# Fitting a nanobody to a NUDIX domain

How does a binder grip a surface where greasy side chains lie among charges of both signs? This site on a NUDIX domain-containing protein poses that problem, mixing the leucine, valine, isoleucine and phenylalanine of its strands and helices with lysines and acidic residues.

Target sequence: MNSRTIVSAIIEKDNKLLFGRKSPNIGPYPNTWHLLGGGMKKNETFESAVRREVKEEANIDVEIIEKVGVDEDDEPNKHGQLTHYIFHVYKVRYISGEIKPGDDITELKWIDKDKINELDLCRPSKKLFSD

Starting nanobody: QVQLVESGGGLVQAGGSLRLSCAASGSMRFLLSRGWYRQAPGKQRELVAAIDRYGIINYADSVKGRFTLSRDNAKNTVYLQMNSLKPEDTAVYYCNVRKLLDYWGQGTQVTVSS

Modelled complex:
Amino acid sequence: MNSRTIVSAIIEKDNKLLFGRKSPNIGPYPNTWHLLGGGMKKNETFESAVRREVKEEANIDVEIIEKVGVDEDDEPNKHGQLTHYIFHVYKVRYISGEIKPGDDITELKWIDKDKINELDLCRPSKKLFSD
Amino acid sequence: QVQLVESGGGLVQAGGSLRLSCAASGSMRFLLSRGWYRQAPGKQRELVAAIDRYGIINYADSVKGRFTLSRDNAKNTVYLQMNSLKPEDTAVYYCNVRKLLDYWGQGTQVTVSS
Repeated sequence: MNSRTIVSAIIEKDNKLLFGRKSPNIGPYPNTWHLLGGGMKKNETFESAVRREVKEEANIDVEIIEKVGVDEDDEPNKHGQLTHYIFHVYKVRYISGEIKPGDDITELKWIDKDKINELDLCRPSKKLFSD
Repeated sequence: QVQLVESGGGLVQAGGSLRLSCAASGSMRFLLSRGWYRQAPGKQRELVAAIDRYGIINYADSVKGRFTLSRDNAKNTVYLQMNSLKPEDTAVYYCNVRKLLDYWGQGTQVTVSS
């Protein structure tokens, strides 16, 4: 079984976190909200990948606060093949820029930290925020 | 979901000691740090002492040498031993657990009088 390493960004601005949503027909979790992030490029550090993915998807600059940890899950890829996903999760702080959906993202939203339980999160993000 | 239960506050004379306890329940997965903050009337909430996931303890300058943070992993509890208390230590003390989200206790009053 192949492994795929991705980064996920918990993006903070004041008491809010930034989430994105993709078009309904993209990926396995239509119409749900997710953390921004994505795959690594060759010879890229995790921190570089975090900053790049956030810039690509939301058009903002962030600084790394800390690495939160690593989560792992086995999920079907887009071809139905079971893939071992390794999520390197980072907490980052908003620095500058006006949010603008990019790449496959169609909507971005700043969500109060105390209202995240009300958000319809995709399964991987829901798992990260639950016990 | 993390629930925090604080205890050990109260009224004490200057120079005295108190020990605060904070028992946590719930998942400690992705724990980043845990410890104590305080807020005096008319002031901002400030860090008192926290231990990170690597075991590094950070103290506010105003309490170094007087306060000691410790933990009991079996009881999922952190303690703040407060010695040589001063009137300026009077505040509401809040237990804090930092994960993907931050969790706070309800606060316990510490009052230091002469």

All structures here, and all gains, losses and ties in binding, are computed rather than measured. Residues are numbered sequentially along each chain, not by an antibody scheme. Each step edits the template, meaning the best design so far.

## Step 1: L101->R

Problem: Does L101->R, in the binder's CDR3, enhance affinity over the template?

Solution: No, predicted affinity is greatly diminished, and the edit is dropped. L101 rests against the target's K113 and F129, whereas the arginine variant has no reliable docked position. Replacing a greasy contact with a positive charge beside a lysine is probably unfavorable.

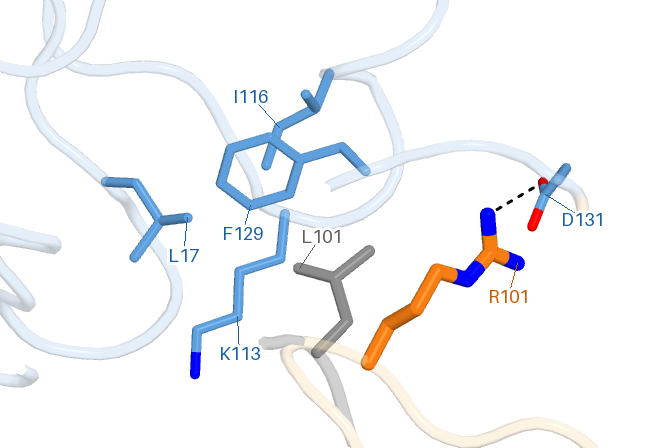
L101->R near target K113 and F129, with the old side chain gray, the new one orange and target residues blue. The close-ups each come from a single predicted structure, whose polar contacts are dashed; the description keeps to bonds found in a majority of the models.

## Step 2: L100->V

Problem: Does L100->V, in CDR3, make the nanobody a weaker binder?

Solution: No, it is predicted to be stronger, and becomes the template. Leucine touches the target's hydrophobic I10, V68, L128 and F129, while valine sits against L128 and F129. A shorter contact list does not explain a gain, though the compact side chain may fit more comfortably.

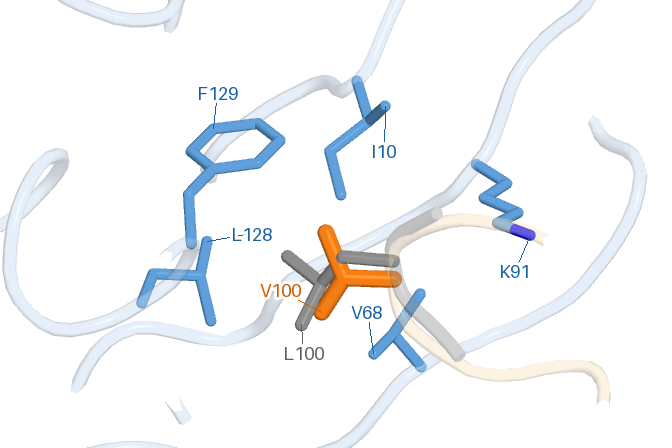
L100->V among target I10, V68, L128 and F129.

## Step 3: R53->K

Problem: What is the expected effect of R53->K, in CDR2?

Solution: Essentially none, so the template stays. Arginine hydrogen-bonds to the target backbone at K67 and V68, and lysine keeps the bond to K67. Either donor seems adequate beside this strand.

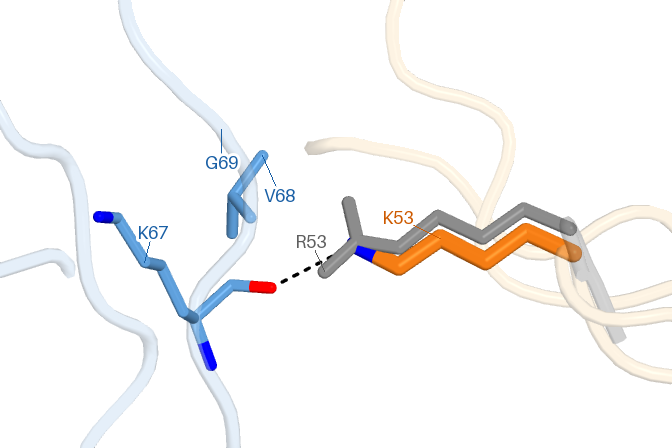
R53->K beside target K67 and V68.

## Step 4: D102->I

Problem: Does the CDR3 variant D102->I show enhanced affinity?

Solution: No, modelled affinity is diminished, and D102 stays. Aspartate forms a salt bridge with the target's K91, while isoleucine makes no lasting contact. A hydrocarbon side chain cannot accept a hydrogen bond from lysine, which likely accounts for the loss.

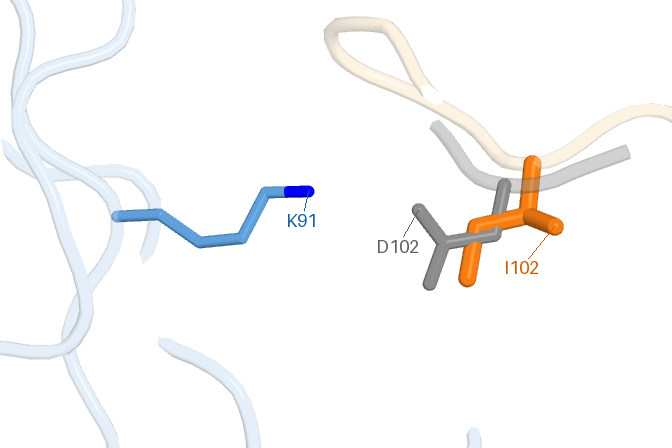
D102->I near target K91.

## Step 5: F30->L

Problem: Does F30->L, in CDR1, weaken binding?

Solution: No, predicted binding is stronger, and the edit joins the template. Phenylalanine lies across the target's V68, G69, D71 and L128; leucine touches only G69 and D71. The binder's R29 also stops packing against target D131. These losses do not explain the gain, but a smaller side chain may settle more easily against the strand.

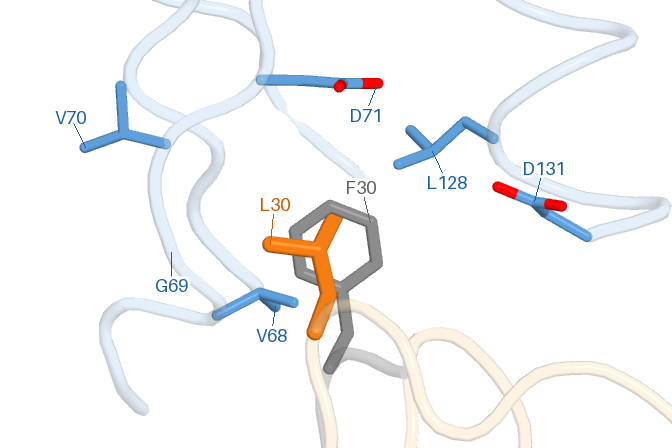
F30->L near target V68, G69, D71 and L128.

## Step 6: L32->I/S33->D

Problem: What should we expect from L32->I/S33->D, both in CDR1?

Solution: Binding is expected to improve, and both edits are carried forward. Isoleucine covers the target's E66 and V68, just as leucine does, and neither serine nor aspartate at 33 holds a steady contact. The binder's R53 loses its bond to the target's K67 backbone. The contacts leave the gain unexplained, and neither edit can be credited alone.

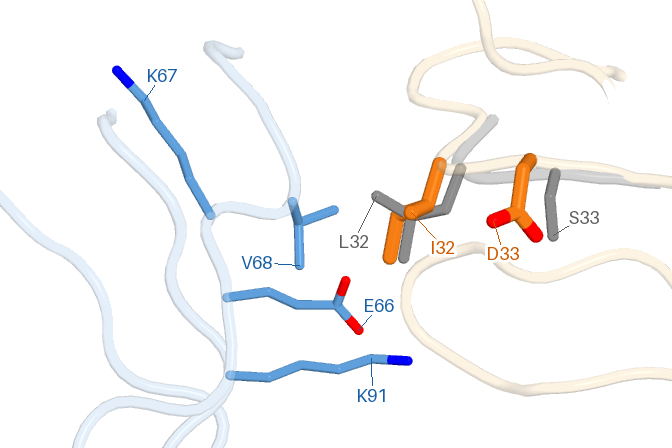
L32->I/S33->D near target E66, K67 and V68.

## Step 7: K99->E/V100->W

Problem: Does K99->E/V100->W, in CDR3, enhance affinity?

Solution: No, computed affinity falls sharply, and the pair is discarded. In the template, K99 hydrogen-bonds through its backbone to target K91 and also bonds to the backbone of target D131. V100 nestles against the target's I10, L128 and F129. The variant cannot be placed with confidence. Charge reversal near D131, crowding by tryptophan, or both could be responsible.

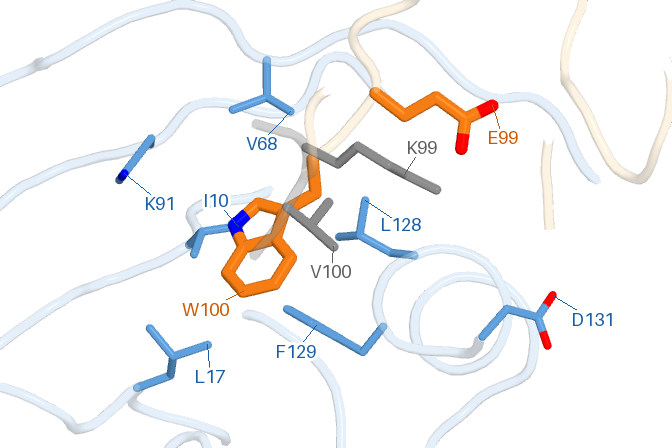
K99->E/V100->W with target I10, K91, L128, F129 and D131.

## Step 8: D102->F

Problem: Does D102->F make this a weaker binder?

Solution: Yes, far weaker in the prediction, so the template stands. The salt bridge to target K91 gives way to a ring that only grazes E66 and K91. The binder's V100 gains a backbone hydrogen bond to K91 and its R98 no longer sits near that like charge, but its framework Q1 loses a backbone pairing with target S130. As with isoleucine, a nonpolar group seems a poor partner for the lysine.

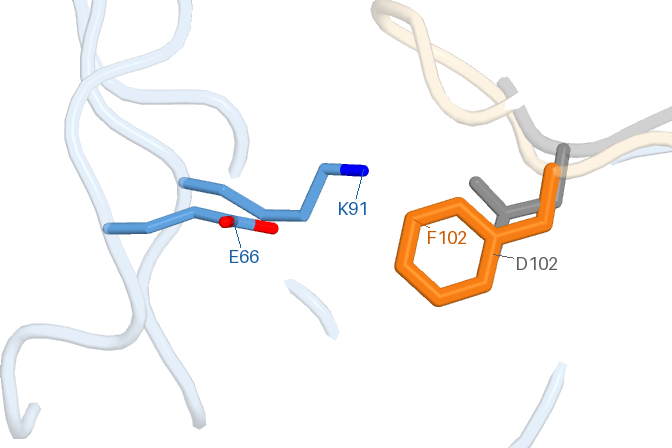
D102->F near target E66 and K91.

## Step 9: R29->G/L101->E

Problem: In brief, how should R29->G/L101->E, spanning CDR1 and CDR3, affect binding?

Solution: It is expected to diminish binding greatly, and is not kept. The template's R29 forms salt bridges with target D71 and D131 while lying against the like-charged K127. Glycine removes that side chain, and glutamate puts a charge where L101 meets target K113 and F129. No dependable complex emerges, and the blame cannot be divided between the edits.

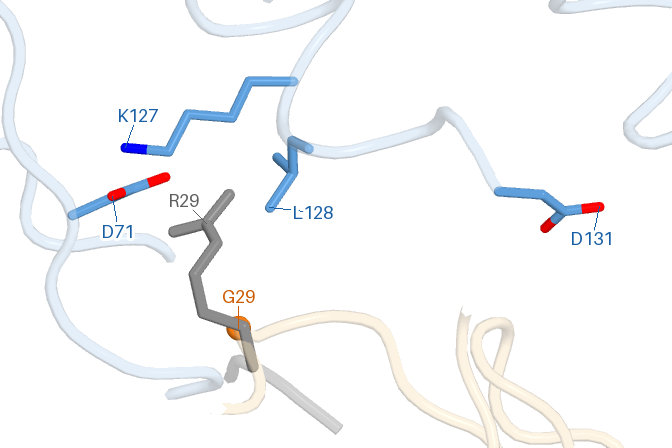
R29->G near target D71, K127 and D131.

## Step 10: R29->H/R53->W

Problem: Does the R29->H/R53->W variant show enhanced affinity?

Solution: No, predicted affinity is much lower, and both arginines stay. Histidine hydrogen-bonds to target D71 and touches K127, but the salt bridges are gone. Tryptophan gives up R53's bond to the target's V68 backbone and finds no stable partner. The binder's Q1 and K99 also lose their bonds to target S130 and D131, respectively. Either edit may contribute.

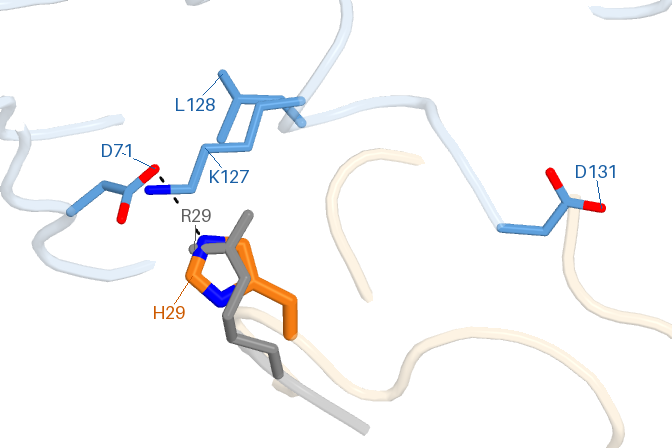
R29->H near target D71, K127 and D131.

## Step 11: L30->F

Problem: Does L30->F weaken binding?

Solution: Yes, modelled binding is weaker, so leucine remains. The restored ring adds target V68 and L128 to leucine's contacts with G69 and D71. This agrees with step 5: touching more of the target need not mean fitting it better.

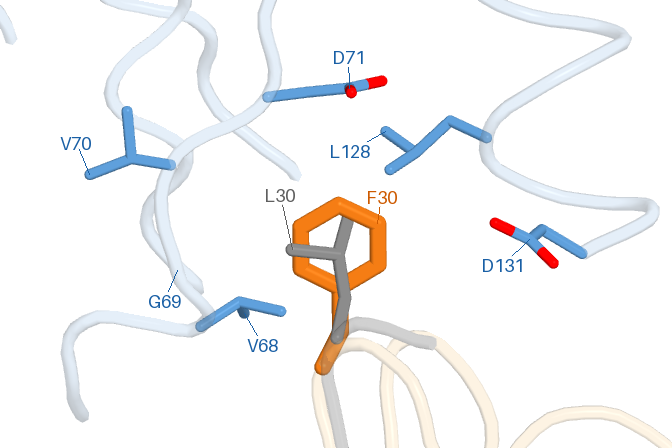
L30->F near target V68, G69, D71 and L128.

## Step 12: S27->N/V100->I

Problem: What is the expected effect of S27->N/V100->I, in CDR1 and CDR3?

Solution: Diminished binding is expected, and neither edit is kept. Asparagine leans on target D131 as serine does, and isoleucine meets the same target I10, L128 and F129 as valine. Unchanged partners offer no explanation. Extra bulk at 100 would fit the results for leucine and tryptophan, but the edit at 27 could equally be the cause.

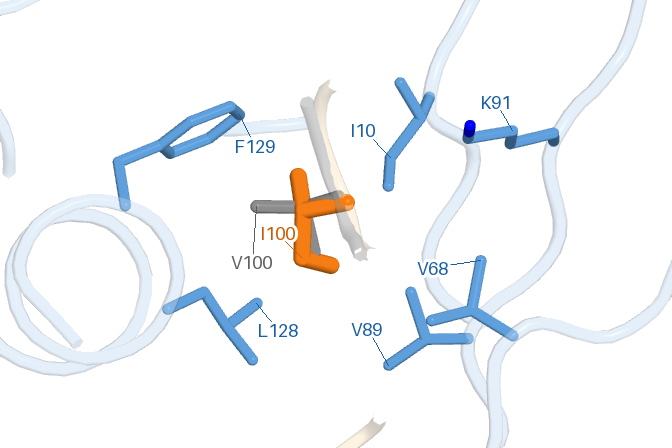
V100->I among target I10, L128 and F129.

## Step 13: R29->D

Problem: Does R29->D enhance affinity over the template?

Solution: No, computed affinity is diminished, and the edit is dropped. Arginine's salt bridges to target D71 and D131 vanish, and aspartate makes no persistent contact, even with K127 nearby. The bonds from binder Q1 to target S130 and binder K99 to target D131 go too. The target's acids appear to matter more here than its lysine.

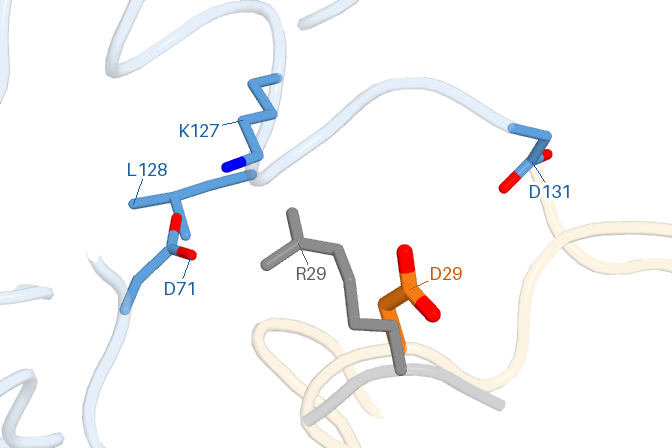
R29->D near target D71, K127 and D131.

## Step 14: D102->N

Problem: Does D102->N make the nanobody a weaker binder?

Solution: No, predicted binding is about the same, and the template keeps aspartate. A hydrogen bond to target K91 replaces the salt bridge, and the binder's R98 is no longer close to that lysine. Together with the isoleucine and phenylalanine results, this suggests that 102 needs a polar acceptor, with the charge optional.

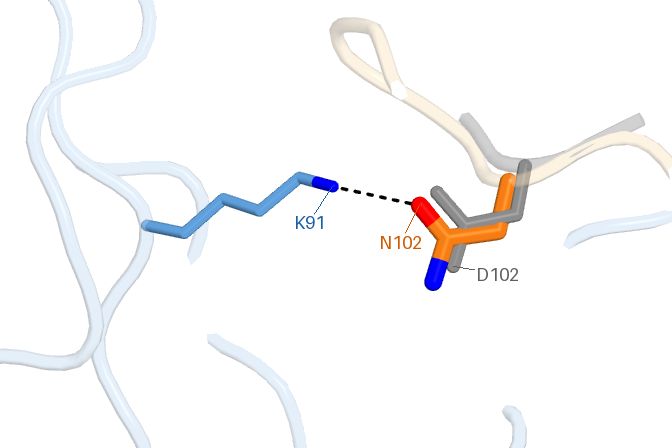
D102->N beside target K91.

## Step 15: R29->W/R53->L

Problem: In short, what should R29->W/R53->L do to binding?

Solution: It is expected to weaken binding severely, so the template is unchanged. The edits remove R29's salt bridges to target D71 and D131 and R53's bond to the target's V68 backbone, and the variant finds no convincing placement. Hydrophobic groups probably suit these polar partners poorly, though their separate effects are unknown.

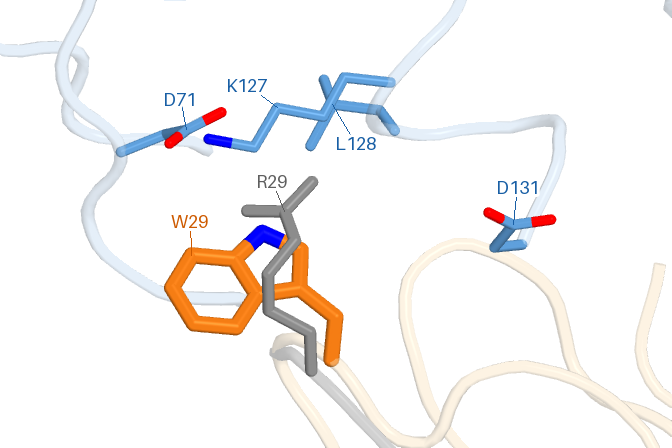
R29->W near target D71, K127 and D131.

## Step 16: R29->Q

Problem: Does the R29->Q variant show enhanced affinity?

Solution: No, predicted affinity is lower, and arginine stays. Glutamine hydrogen-bonds to target D71 but loses arginine's contacts with D131 and K127, while binder Q1 lets go of target S130. A neutral donor apparently cannot replace a long, positive side chain that spans the acids.

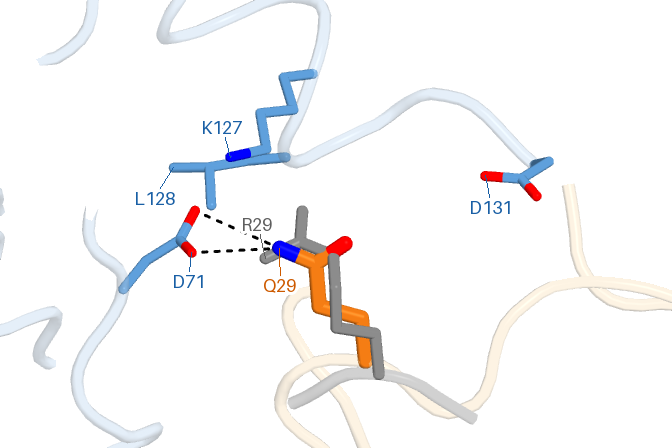
R29->Q near target D71, K127 and D131.

## Step 17: I32->Q

Problem: Does I32->Q, in CDR1, weaken binding?

Solution: Yes, modelled binding is far weaker, and the edit is rejected. Isoleucine lies against target E66 and V68, whereas glutamine holds no steady contact. Other binder residues shift: S27 trades packing for hydrogen bonds with target D131, L30 swaps target D71 for L128, and R53 loses the target's V68 backbone. A nonpolar side chain at 32 may help seat the surrounding loops.

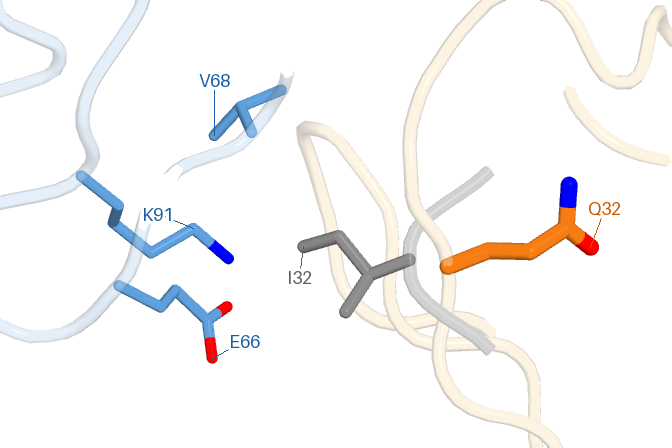
I32->Q near target E66 and V68.

## The resulting design

The best design overall is the template from step 6, carrying F30->L/L32->I/S33->D/L100->V. It is predicted to bind far better than the starting nanobody, with a confidently modelled interface.

Final sequence: QVQLVESGGGLVQAGGSLRLSCAASGSMRLLIDRGWYRQAPGKQRELVAAIDRYGIINYADSVKGRFTLSRDNAKNTVYLQMNSLKPEDTAVYYCNVRKVLDYWGQGTQVTVSS

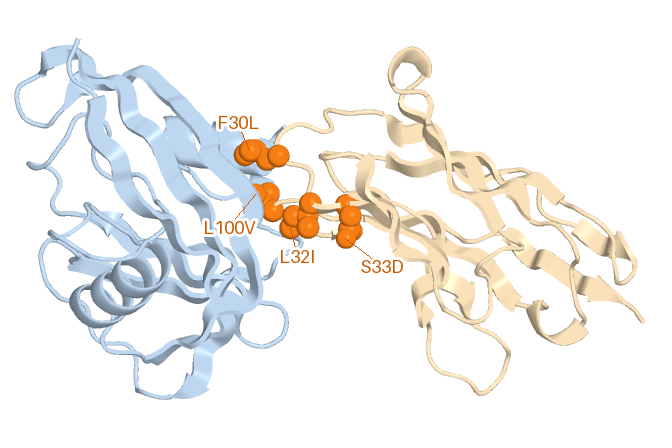
The final complex, with the target pale blue, the binder pale orange and side chains that differ from the start as orange spheres.

## What this target wants

The predictions favor modestly sized aliphatic side chains at the binder's packing positions: valine at 100 against target I10, L128 and F129, leucine at 101 against K113 and F129, leucine at 30 against G69 and D71, and isoleucine at 32 against E66 and V68. That isoleucine arrives with aspartate at 33, so their individual worth is unresolved.

Around these, the predictions favor matched polar partners. Binder position 29 prefers arginine, bridging target D71 and D131. Position 102 takes aspartate or asparagine facing target K91, and 53 takes arginine or lysine beside the target's strand backbone. The binder's R98 pairs with target E66, K99 bonds to K91 and D131, and Q1 to S130, though none of these is edited alone.

The computed results argue against losing arginine at 29, an aromatic ring at 30, glutamine at 32, arginine at 101 and hydrophobic groups at 102. They also counsel caution with anything larger than valine at 100.